The target in this study was a helix-turn-helix transcriptional regulator from Streptomyces, a member of a family of DNA-binding proteins that control gene expression. The chain shown may be one domain of it.

Target sequence: MATTLRFCADVLTKKAESVGDLTHHAIAQRAGVRESTISRLIAGRTVPTVATLFAVADAYGIDIDDLVTGRISRPAATALSPHHHGEKVPA

The starting design was a minibinder of 87 residues.

Starting design: DEQLDFMITIAEDYYEYLKELKEKASHKIKKRVDKALDRAEDLYDALIKLKEAGEEISEKTLEKQVDSFLEILHEVKDILKAMAADN

Co-folded model of the target and the binder:
């Protein structure tokens, strides 16, 4: 029930992968930030600045809420316990 | 605890980020930025008190600060949209 705020690196990396950005370097280039900033952020070692949050969100068209809340796309009625089996990512 | 540190760090950064936006914003948008700055300061102060209070914090009080954090984030997003439309 409670929303827990954190940087949701999975949301960023999944979106980056979907457009072919497979390295921290590529992510940094698209977002216009230093590679070390991206590496530490994804590793969970730092808290992002507001500028970095919006730069990343804008570069990939990510809803800013998804970057800080995580599972914003979950159905309101709460799908089955862990998550919908049919929500698999195309591979 | 980690959530509090996350919010405190970003709440402090709201101030610097919003000041930069204010310098670029039209007079109408500057007023929105000032309101967001006031809210960011209130959030920061509340979060510091929560961190210092420890286990005396009700879940309801923490949820209020999370809501405030997200509202400010959304207002920054809307300010950015308004500034883009201004150009």
């Amino acid at each position: 029930m409670a929303t827990t705020l954190r940087f949701c690196a999975d949301v960023l990396t999944k979106k980056a992968e979907s457009v072919g950005d497979l390295t921290h370097h590529a992510i940094a280039q698209r977002a216009g930030v230093r590679e070390s900033t991206i590496s530490r952020l994804i590793a969970g070692r730092t808290v992002p600045t507001v500028a970095t949050l919006f730069a990343v969100a804008d570069a990939y068209g990510i809803d800013i809420d998804d970057l800080v809340t995580g599972r914003i796309s979950r159905p309101a009625a709460t799908a089955l316990s862990p998550h919908h089996h049919g929500e698999k990512v195309p591979a | 605890d980690e959530q509090l540190d996350f919010m405190i760090t970003i709440a402090e950064d709201y101030y610097e980020y919003l000041k930069e936006l204010k310098e670029k914003a039209s007079h109408k948008i500057k007023k929105r930025v000032d309101k967001a700055l006031d809210r960011a300061e209130d959030l920061y102060d509340a979060l510091i008190k929560l961190k210092e209070a420890g286990e005396e914090i009700s879940e309801k009080t923490l949820e209020k600060q999370v809501d405030s954090f997200l509202e400010i984030l959304h207002e920054v997003k809307d300010i950015l949209k308004a500034m883009a439309a201004d150009n």

No laboratory measurements were used: the structures and the binding outcomes described here were all computed.

In the model, the starting design laid two of its helices, the first and the third, against the target. The first helix ran beside two target loops and the start of a helix. Its Phe6 was the most widely engaged residue, touching the target's Leu5, Arg6, Phe7, Val47, Pro48 and Val68. Nearby, Gln3 hydrogen-bonded to the backbone of the target's Leu5, and Asp13 did the same at Val50. Thr9 and Ile10 rested on Val47, while Tyr14 and Tyr17 lay against Val50.

The third helix covered a more greasy surface. Val66, Phe69 and Leu70 met the target's Leu5, Leu73 sat between Phe54 and Ile64, and Val76, Lys77 and Leu80 lined Phe54. His74 hydrogen-bonded to Asp65.

## Threonine 9 to isoleucine, leucine 80 to arginine, lysine 81 to arginine

When these three mutations were introduced together into the starting design, predicted binding to the target improved, and the variant became the current lead. Residue 9 touched the target's Val47 before and after, and residue 81 had no steady contact in either form. The visible change was at residue 80, near the end of the third helix: arginine kept leucine's contact with Phe54 and added a salt bridge to Asp58. Pairing opposite charges may have helped, but the three mutations were not separated.

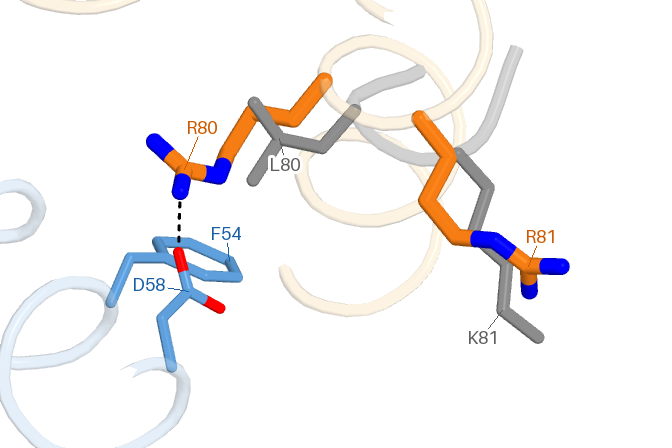
Leucine 80 to arginine and lysine 81 to arginine, with the old side chains in gray, the new ones in orange, and the target's Phe54 and Asp58 in blue. In every panel, a dashed line is a polar contact in that particular model; the description keeps to bonds found in a majority of the models.

## Isoleucine 10 to tyrosine

Isoleucine 10 to tyrosine versus the current lead, in predicted binding: advantage to the current lead, which was kept. On the first helix, isoleucine had touched only the target's Val47. Tyrosine reached Val47, Pro48, Val50 and Leu53, and hydrogen-bonded to the backbone of Pro48. Elsewhere, the binder's Phe6 lost Phe7 and Val68, and its Leu70 lost Leu5. The bulkier ring perhaps gained its own contacts at its neighbors' expense.

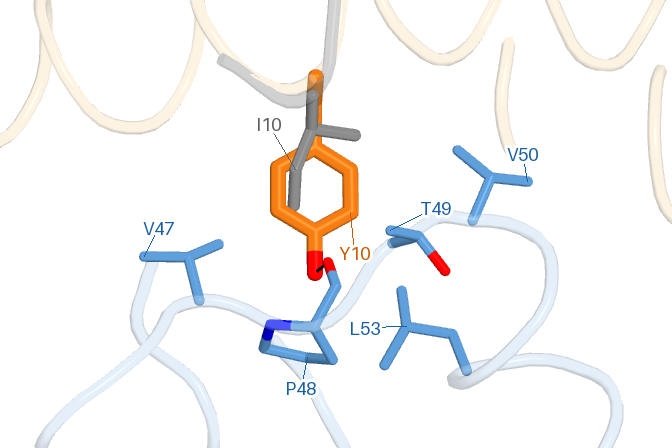
Isoleucine 10 to tyrosine, shown with the target's Val47, Pro48, Val50 and Leu53.

## Histidine 74 to leucine

The likely effect of histidine 74 to leucine was stronger binding, by prediction, and this variant became the current lead. The residue sits midway along the third helix, facing the target's Asp65. Histidine had both touched that aspartate and hydrogen-bonded to it; leucine kept only the touch. The binder's Lys77 gained contact with Ile64. Losing a hydrogen bond would not ordinarily be expected to help, and the contacts do not clearly explain the gain.

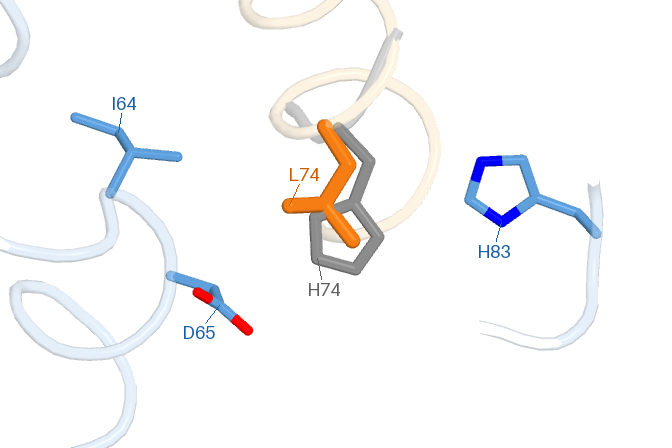
Histidine 74 to leucine, with the old binder laid onto the new pose and the target's Ile64, Asp65 and His83 drawn.

## Tyrosine 14 to phenylalanine, leucine 73 to phenylalanine

Together, tyrosine 14 to phenylalanine and leucine 73 to phenylalanine weakened predicted binding to the target, and the current lead stayed in place. Residue 14 kept its contact with the target's Val50 without the hydroxyl group. Residue 73, on the third helix, widened its reach from Phe54 and Ile64 to include Leu53 and Val68. Meanwhile the binder's Leu70 lost Leu5 and its Leu74 lost Asp65. The larger ring at 73 may have crowded these neighbors, though the pair cannot be divided.

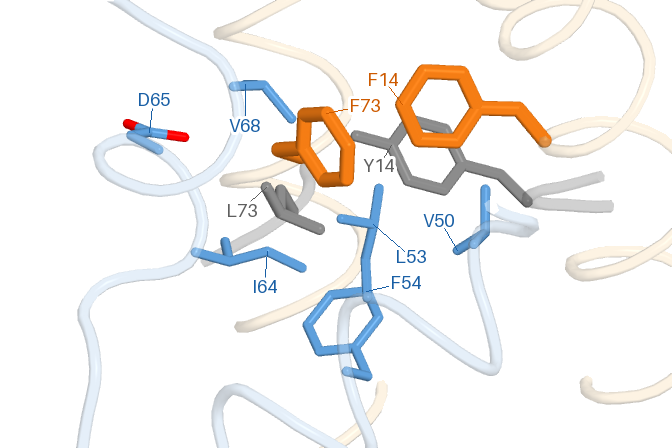
Tyrosine 14 to phenylalanine and leucine 73 to phenylalanine, with target residues including Val50, Leu53, Phe54 and Ile64.

## Valine 66 to lysine, valine 76 to isoleucine

With valine 66 to lysine and valine 76 to isoleucine introduced into the current lead, predicted binding declined sharply, and the variant was not carried forward. Valine 66, at the start of the third helix's contact surface, had touched the target's Thr3 and Leu5; lysine touched Thr4 instead. Residue 76 stayed on Phe54. The whole binder shifted, and both Gln3 and Phe6 lost Leu5. That displacement fits the large loss, but does not show which mutation caused it.

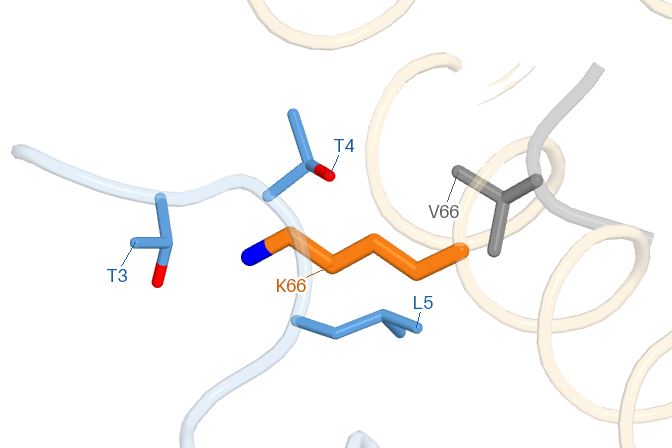
Valine 66 to lysine, shown with the target's Thr3, Thr4 and Leu5.

## Glutamate 55 to lysine

Glutamate 55 to lysine left predicted binding to the target about unchanged, and the current lead was retained. The residue lies in a loop of the binder, and neither side chain had a steady contact with the target. The mutation reversed a charge, but apparently too far from the interface to matter much.

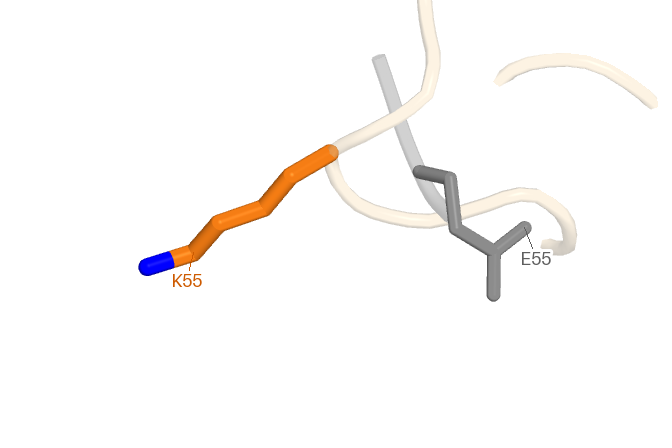
Glutamate 55 to lysine, in a region where no target residue is close enough to be drawn.

## Tyrosine 17 to valine, valine 66 to arginine

Tyrosine 17 to valine with valine 66 to arginine, against the current lead: a near tie in predicted binding, so the lead did not change. On the first helix, the smaller valine kept the target's Val50 but lost Ala51. On the third, arginine kept valine's contacts with Thr3 and Leu5 and added a hydrogen bond to the backbone of Thr3. A small loss and a small gain may have offset each other, but the variant cannot confirm it.

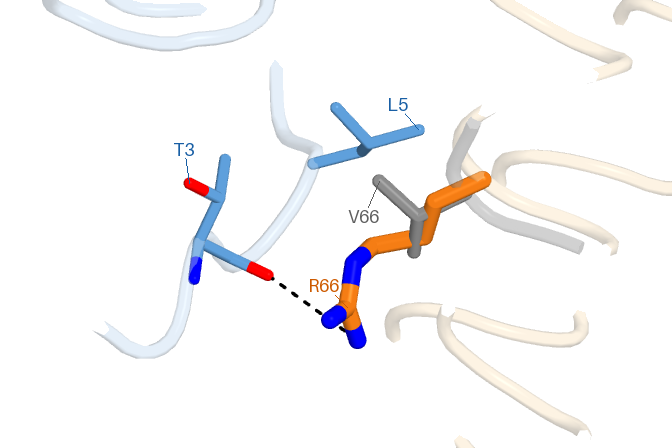
Valine 66 to arginine, shown with the target's Thr3 and Leu5.

## Aspartate 13 to glutamate, leucine 70 to arginine

The likely effect of aspartate 13 to glutamate plus leucine 70 to arginine was much weaker binding, by prediction; the current lead stood. Glutamate 13 kept the hydrogen bond to the backbone of the target's Val50 but no longer packed against that residue. Arginine 70 formed a salt bridge with Asp65, yet gave up Leu5 and came close to the target's Arg71, which carries the same charge. Replacing a greasy contact with a charge near another positive charge is a plausible cost, though the two mutations came together.

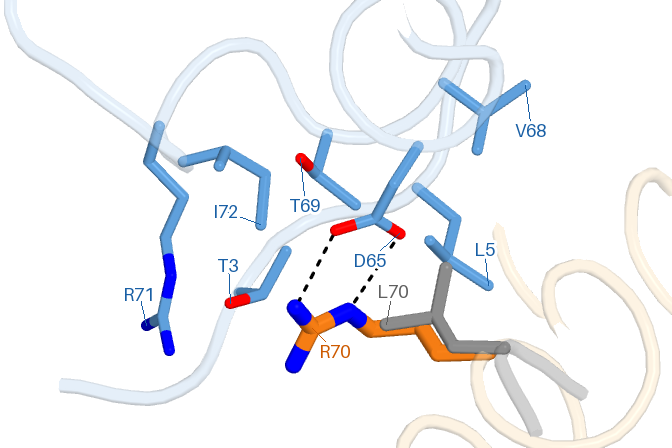
Leucine 70 to arginine, with target residues including Leu5, Asp65, Thr69 and Arg71.

## Arginine 80 to tyrosine

Arginine 80 to tyrosine greatly weakened predicted binding to the target, and the current lead was kept. Tyrosine still lay against the target's Phe54 and still met Asp58, but through a hydrogen bond in place of the salt bridge. The binder's Leu74 also lost its contact with Asp65. As this was a single mutation, the loss belongs to it, and the missing positive charge opposite Asp58 is the likeliest reason.

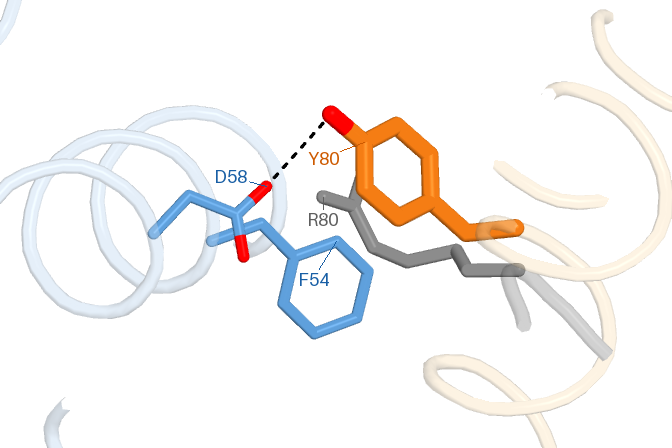
Arginine 80 to tyrosine, shown with the target's Phe54 and Asp58.

## Aspartate 13, tyrosine 17 and lysine 77, each to methionine

When aspartate 13, tyrosine 17 and lysine 77 were all changed to methionine, predicted binding to the target fell steeply, and the variant was set aside. In the current lead, Asp13 hydrogen-bonded to the backbone of the target's Val50, Tyr17 touched Val50 and Ala51, and Lys77 touched Phe54 and Ile64. The model could not place the new side chains reliably, so their contacts cannot be read. Two charges and a ring were lost at once, and nothing here separates them.

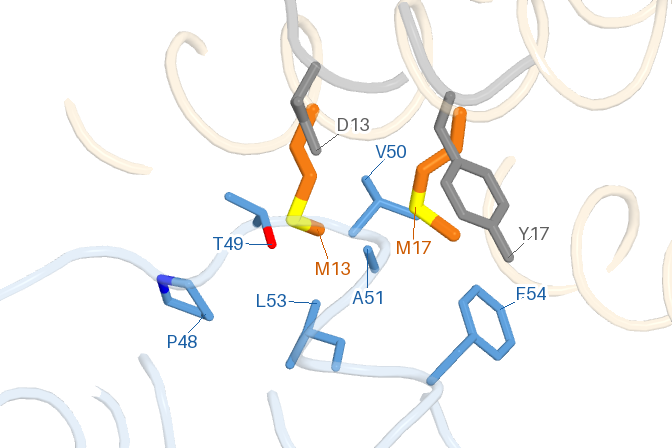
Aspartate 13 to methionine and tyrosine 17 to methionine, with the variant laid onto the earlier design's pose and target residues including Thr49, Val50 and Ala51.

## Phenylalanine 6 to methionine, arginine 80 to glutamine

Phenylalanine 6 to methionine and arginine 80 to glutamine, versus the current lead: a large predicted advantage to the current lead, which remained. Phenylalanine had touched the target's Leu5, Arg6, Phe7, Val47 and Val68; methionine only grazed Thr46 and Val47. Uncharged glutamine kept Phe54 but not the salt bridge with Asp58. The binder also shifted, and Gln3 and Met7 lost Leu5. Losing the aromatic ring and losing the charge are both plausible causes, and they remain entangled.

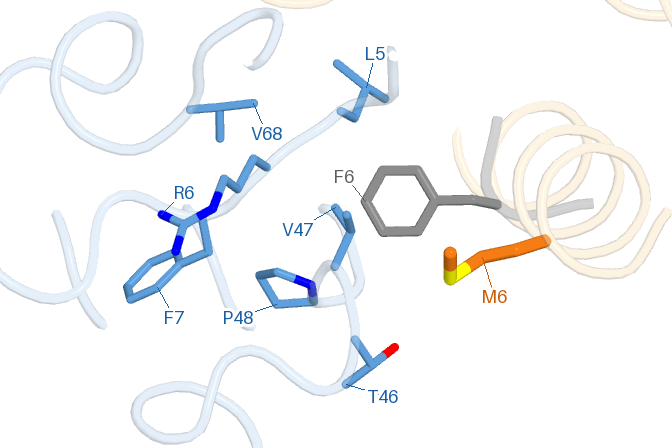
Phenylalanine 6 to methionine, with target residues including Leu5, Phe7, Val47 and Val68.

## Phenylalanine 6 to leucine, glutamate 63 to leucine, aspartate 78 to asparagine

The likely effect of phenylalanine 6 to leucine, glutamate 63 to leucine and aspartate 78 to asparagine was far weaker binding, by prediction, and the current lead held its place. Leucine 6 kept only a glancing contact with the target's Val47. Leucine 63 found Ile72, while residue 78 had no steady contact in either form. The pose moved again, and Gln3 lost both Thr4 and Leu5. Leucine is greasy but smaller than phenylalanine and not aromatic, which may be why it did not fill the same role.

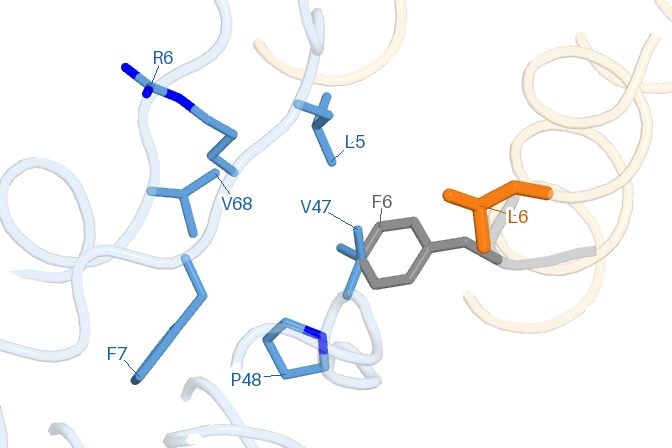
Phenylalanine 6 to leucine, with target residues including Leu5, Phe7, Val47 and Val68.

## Isoleucine 10 to arginine

With isoleucine 10 to arginine introduced into the current lead, predicted binding to the target declined greatly, and the mutation was not kept. Arginine still touched the target's Val47 and gained hydrogen bonds to the backbones of Val47 and Pro48. Even so, the binder shifted, and both Gln3 and Phe6 lost Leu5. A charged side chain probably suits the greasy surroundings of Val47 poorly, despite the added polar contacts.

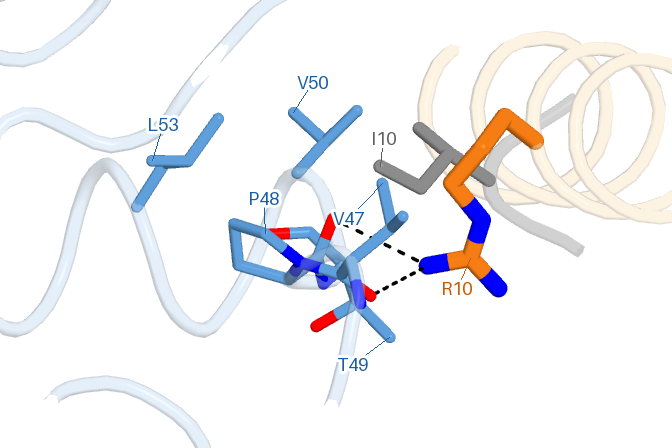
Isoleucine 10 to arginine, with target residues including Val47, Pro48 and Val50.

## Glutamine 3 to glutamate, lysine 77 to arginine

Glutamine 3 to glutamate and lysine 77 to arginine together strengthened predicted binding to the target, and the variant became the current lead. Near the start of the first helix, glutamate kept glutamine's contacts with the target's Thr4 and Leu5, including the hydrogen bond to the backbone of Leu5. Arginine 77 kept lysine's positive charge and its contacts with Phe54 and Ile64. Val66 lost Thr3. These nearly identical contacts do not explain the gain, nor do they show which mutation supplied it.

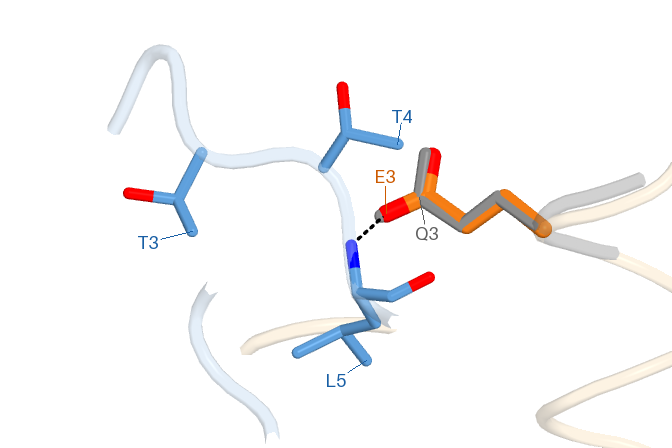
Glutamine 3 to glutamate, shown with the target's Thr3, Thr4 and Leu5.

## Tyrosine 17 to histidine, leucine 74 to isoleucine

Tyrosine 17 to histidine with leucine 74 to isoleucine, measured against the current lead: the predicted advantage went to the current lead, which stayed. Histidine still touched the target's Val50 and Ala51. Isoleucine, by contrast, only brushed Asp65, where leucine had made a firmer contact. The weakened contact at 74 may have contributed, but a cost from histidine cannot be excluded.

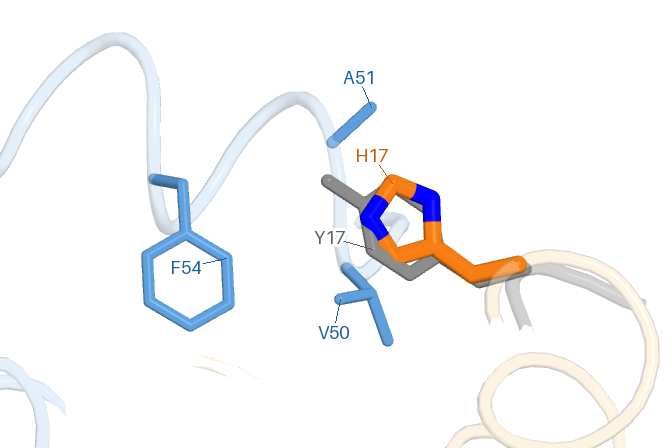
Tyrosine 17 to histidine, shown with the target's Val50, Ala51 and Phe54.

## Glutamate 3 to aspartate

The likely effect of glutamate 3 to aspartate was weaker binding, by prediction, and the current lead was retained. Aspartate kept the negative charge and the hydrogen bond to the backbone of the target's Leu5, but lost the packing against Thr4 and Leu5. The binder's Phe6 also lost Phe7, and its Leu70 lost Leu5. Aspartate is one carbon shorter than glutamate, and that missing length probably accounts for the lost packing.

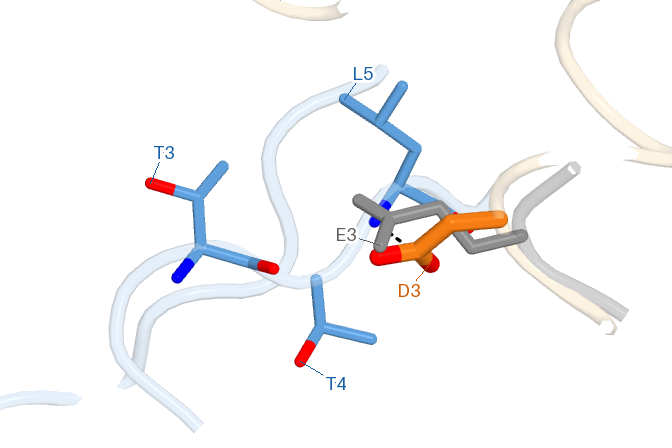
Glutamate 3 to aspartate, with the old binder laid onto the new pose and the target's Thr3, Thr4 and Leu5 drawn.

## Phenylalanine 6 to isoleucine, glutamate 63 to phenylalanine, valine 66 to methionine

When phenylalanine 6 became isoleucine, glutamate 63 phenylalanine and valine 66 methionine, predicted binding to the target dropped heavily, and the current lead was unchanged. Isoleucine 6 merely skimmed the target's Thr4. Phenylalanine 63 reached Ile72, and methionine 66 touched five residues, among them Thr3, Leu5 and Ile72. The binder had shifted, however, and Glu3 lost all its contacts. New contacts at 63 and 66 evidently did not compensate, perhaps because the ring at 6 was gone.

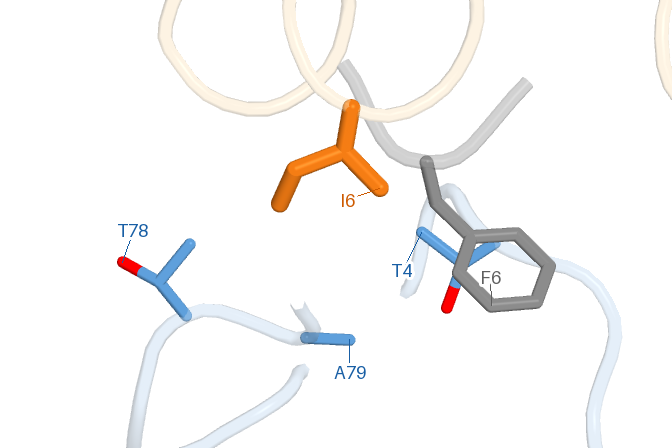
Phenylalanine 6 to isoleucine, with the old binder laid onto the new pose and the target's Thr4, Thr78 and Ala79 drawn.

## Isoleucine 10 to methionine, valine 66 to lysine

Isoleucine 10 to methionine and valine 66 to lysine strengthened predicted binding to the target, and the variant became the current lead. Methionine kept the target's Val47 and added Pro48, while remaining uncharged. Lysine kept Leu5 and hydrogen-bonded to the backbone of Thr3. The binder's Leu73 also gained Leu53. Both new side chains added a plausible contact, but their shares of the gain are unknown.

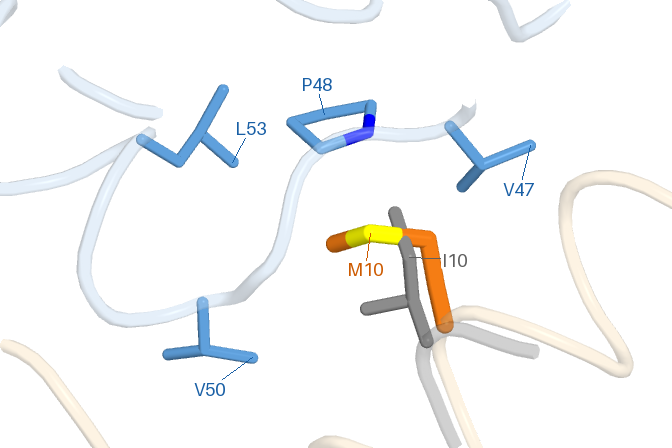
Isoleucine 10 to methionine, shown with the target's Val47, Pro48, Val50 and Leu53.

## Arginine 77 to valine

Arginine 77 to valine versus the current lead, in predicted binding: a large advantage to the current lead, which was kept. Valine still touched the target's Phe54 but lost Ile64. It is much shorter than arginine and carries no charge, and either difference could underlie the loss.

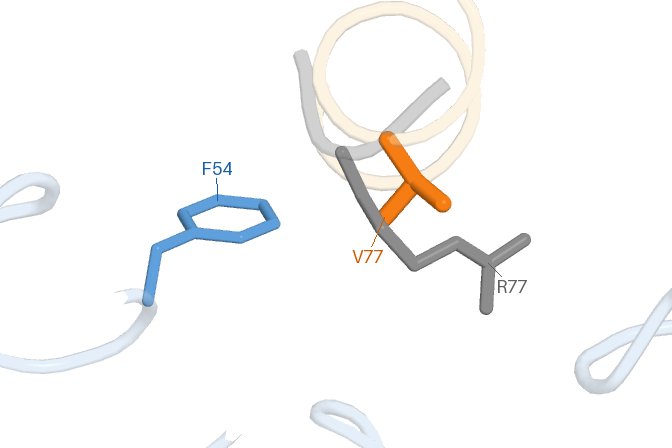
Arginine 77 to valine, with the old binder laid onto the new pose and the target's Phe54 drawn.

## The final design

The best design overall was the one that brought in methionine 10 and lysine 66. It also carried glutamate 3, isoleucine 9, leucine 74, and arginines 77, 80 and 81. Its predicted binding was far better than that of the starting design, and its interface was modelled with confidence.

Final design: DEELDFMIIMAEDYYEYLKELKEKASHKIKKRVDKALDRAEDLYDALIKLKEAGEEISEKTLEKQKDSFLEILLEVRDIRRAMAADN

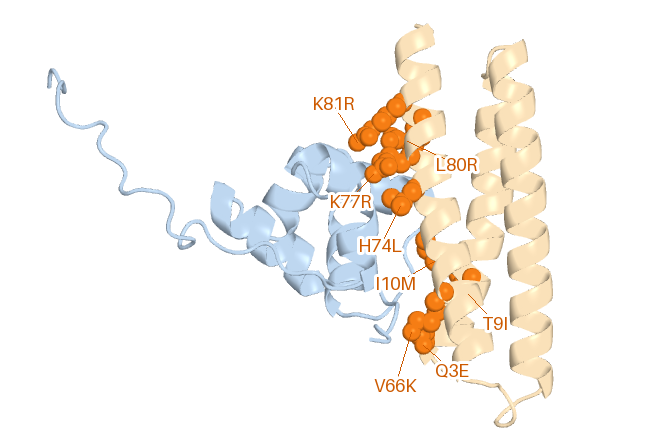
The whole final complex, with the target in pale blue, the binder in pale orange, and the side chains that differ from the start as orange spheres.

## What this target wants from a binder

The predictions favor a large aromatic side chain at binder position 6, set among the target's Leu5, Phe7, Val47 and Val68. Methionine, leucine and isoleucine all came with large losses there, though always alongside other mutations. Next to it, position 10 needs an uncharged, flexible or modestly sized side chain against Val47: tyrosine and arginine each did worse alone, while methionine did well in company with lysine 66.

At position 3, glutamate is favored over the shorter aspartate; its edge over glutamine was seen only together with arginine 77. Asp13 is best left alone, since both variants that changed it lost heavily, but neither isolated it.

On the third helix, position 80 calls for a positive charge that can pair with the target's Asp58 while lying on Phe54. Tyrosine's large loss on its own is the clearest evidence. Position 77 favors a long, positively charged side chain reaching Phe54 and Ile64, and valine was a poor substitute. Position 74 favored leucine over histidine, for reasons the contacts leave open. Leucines 70 and 73 are best kept greasy and no larger, although their replacements were tested only in pairs.

Position 66 depends on its setting: lysine appeared in one variant that lost heavily and in another that gained. Position 17 seems more tolerant, since valine there accompanied a near tie.

The main things to avoid are a charge beside Val47, a positive charge near the target's Arg71, and any change that pulls the first helix away from Leu5. Added contacts alone are a weak guide, as tyrosine 10 showed: what the predictions favor is new contacts that leave the existing ones in place.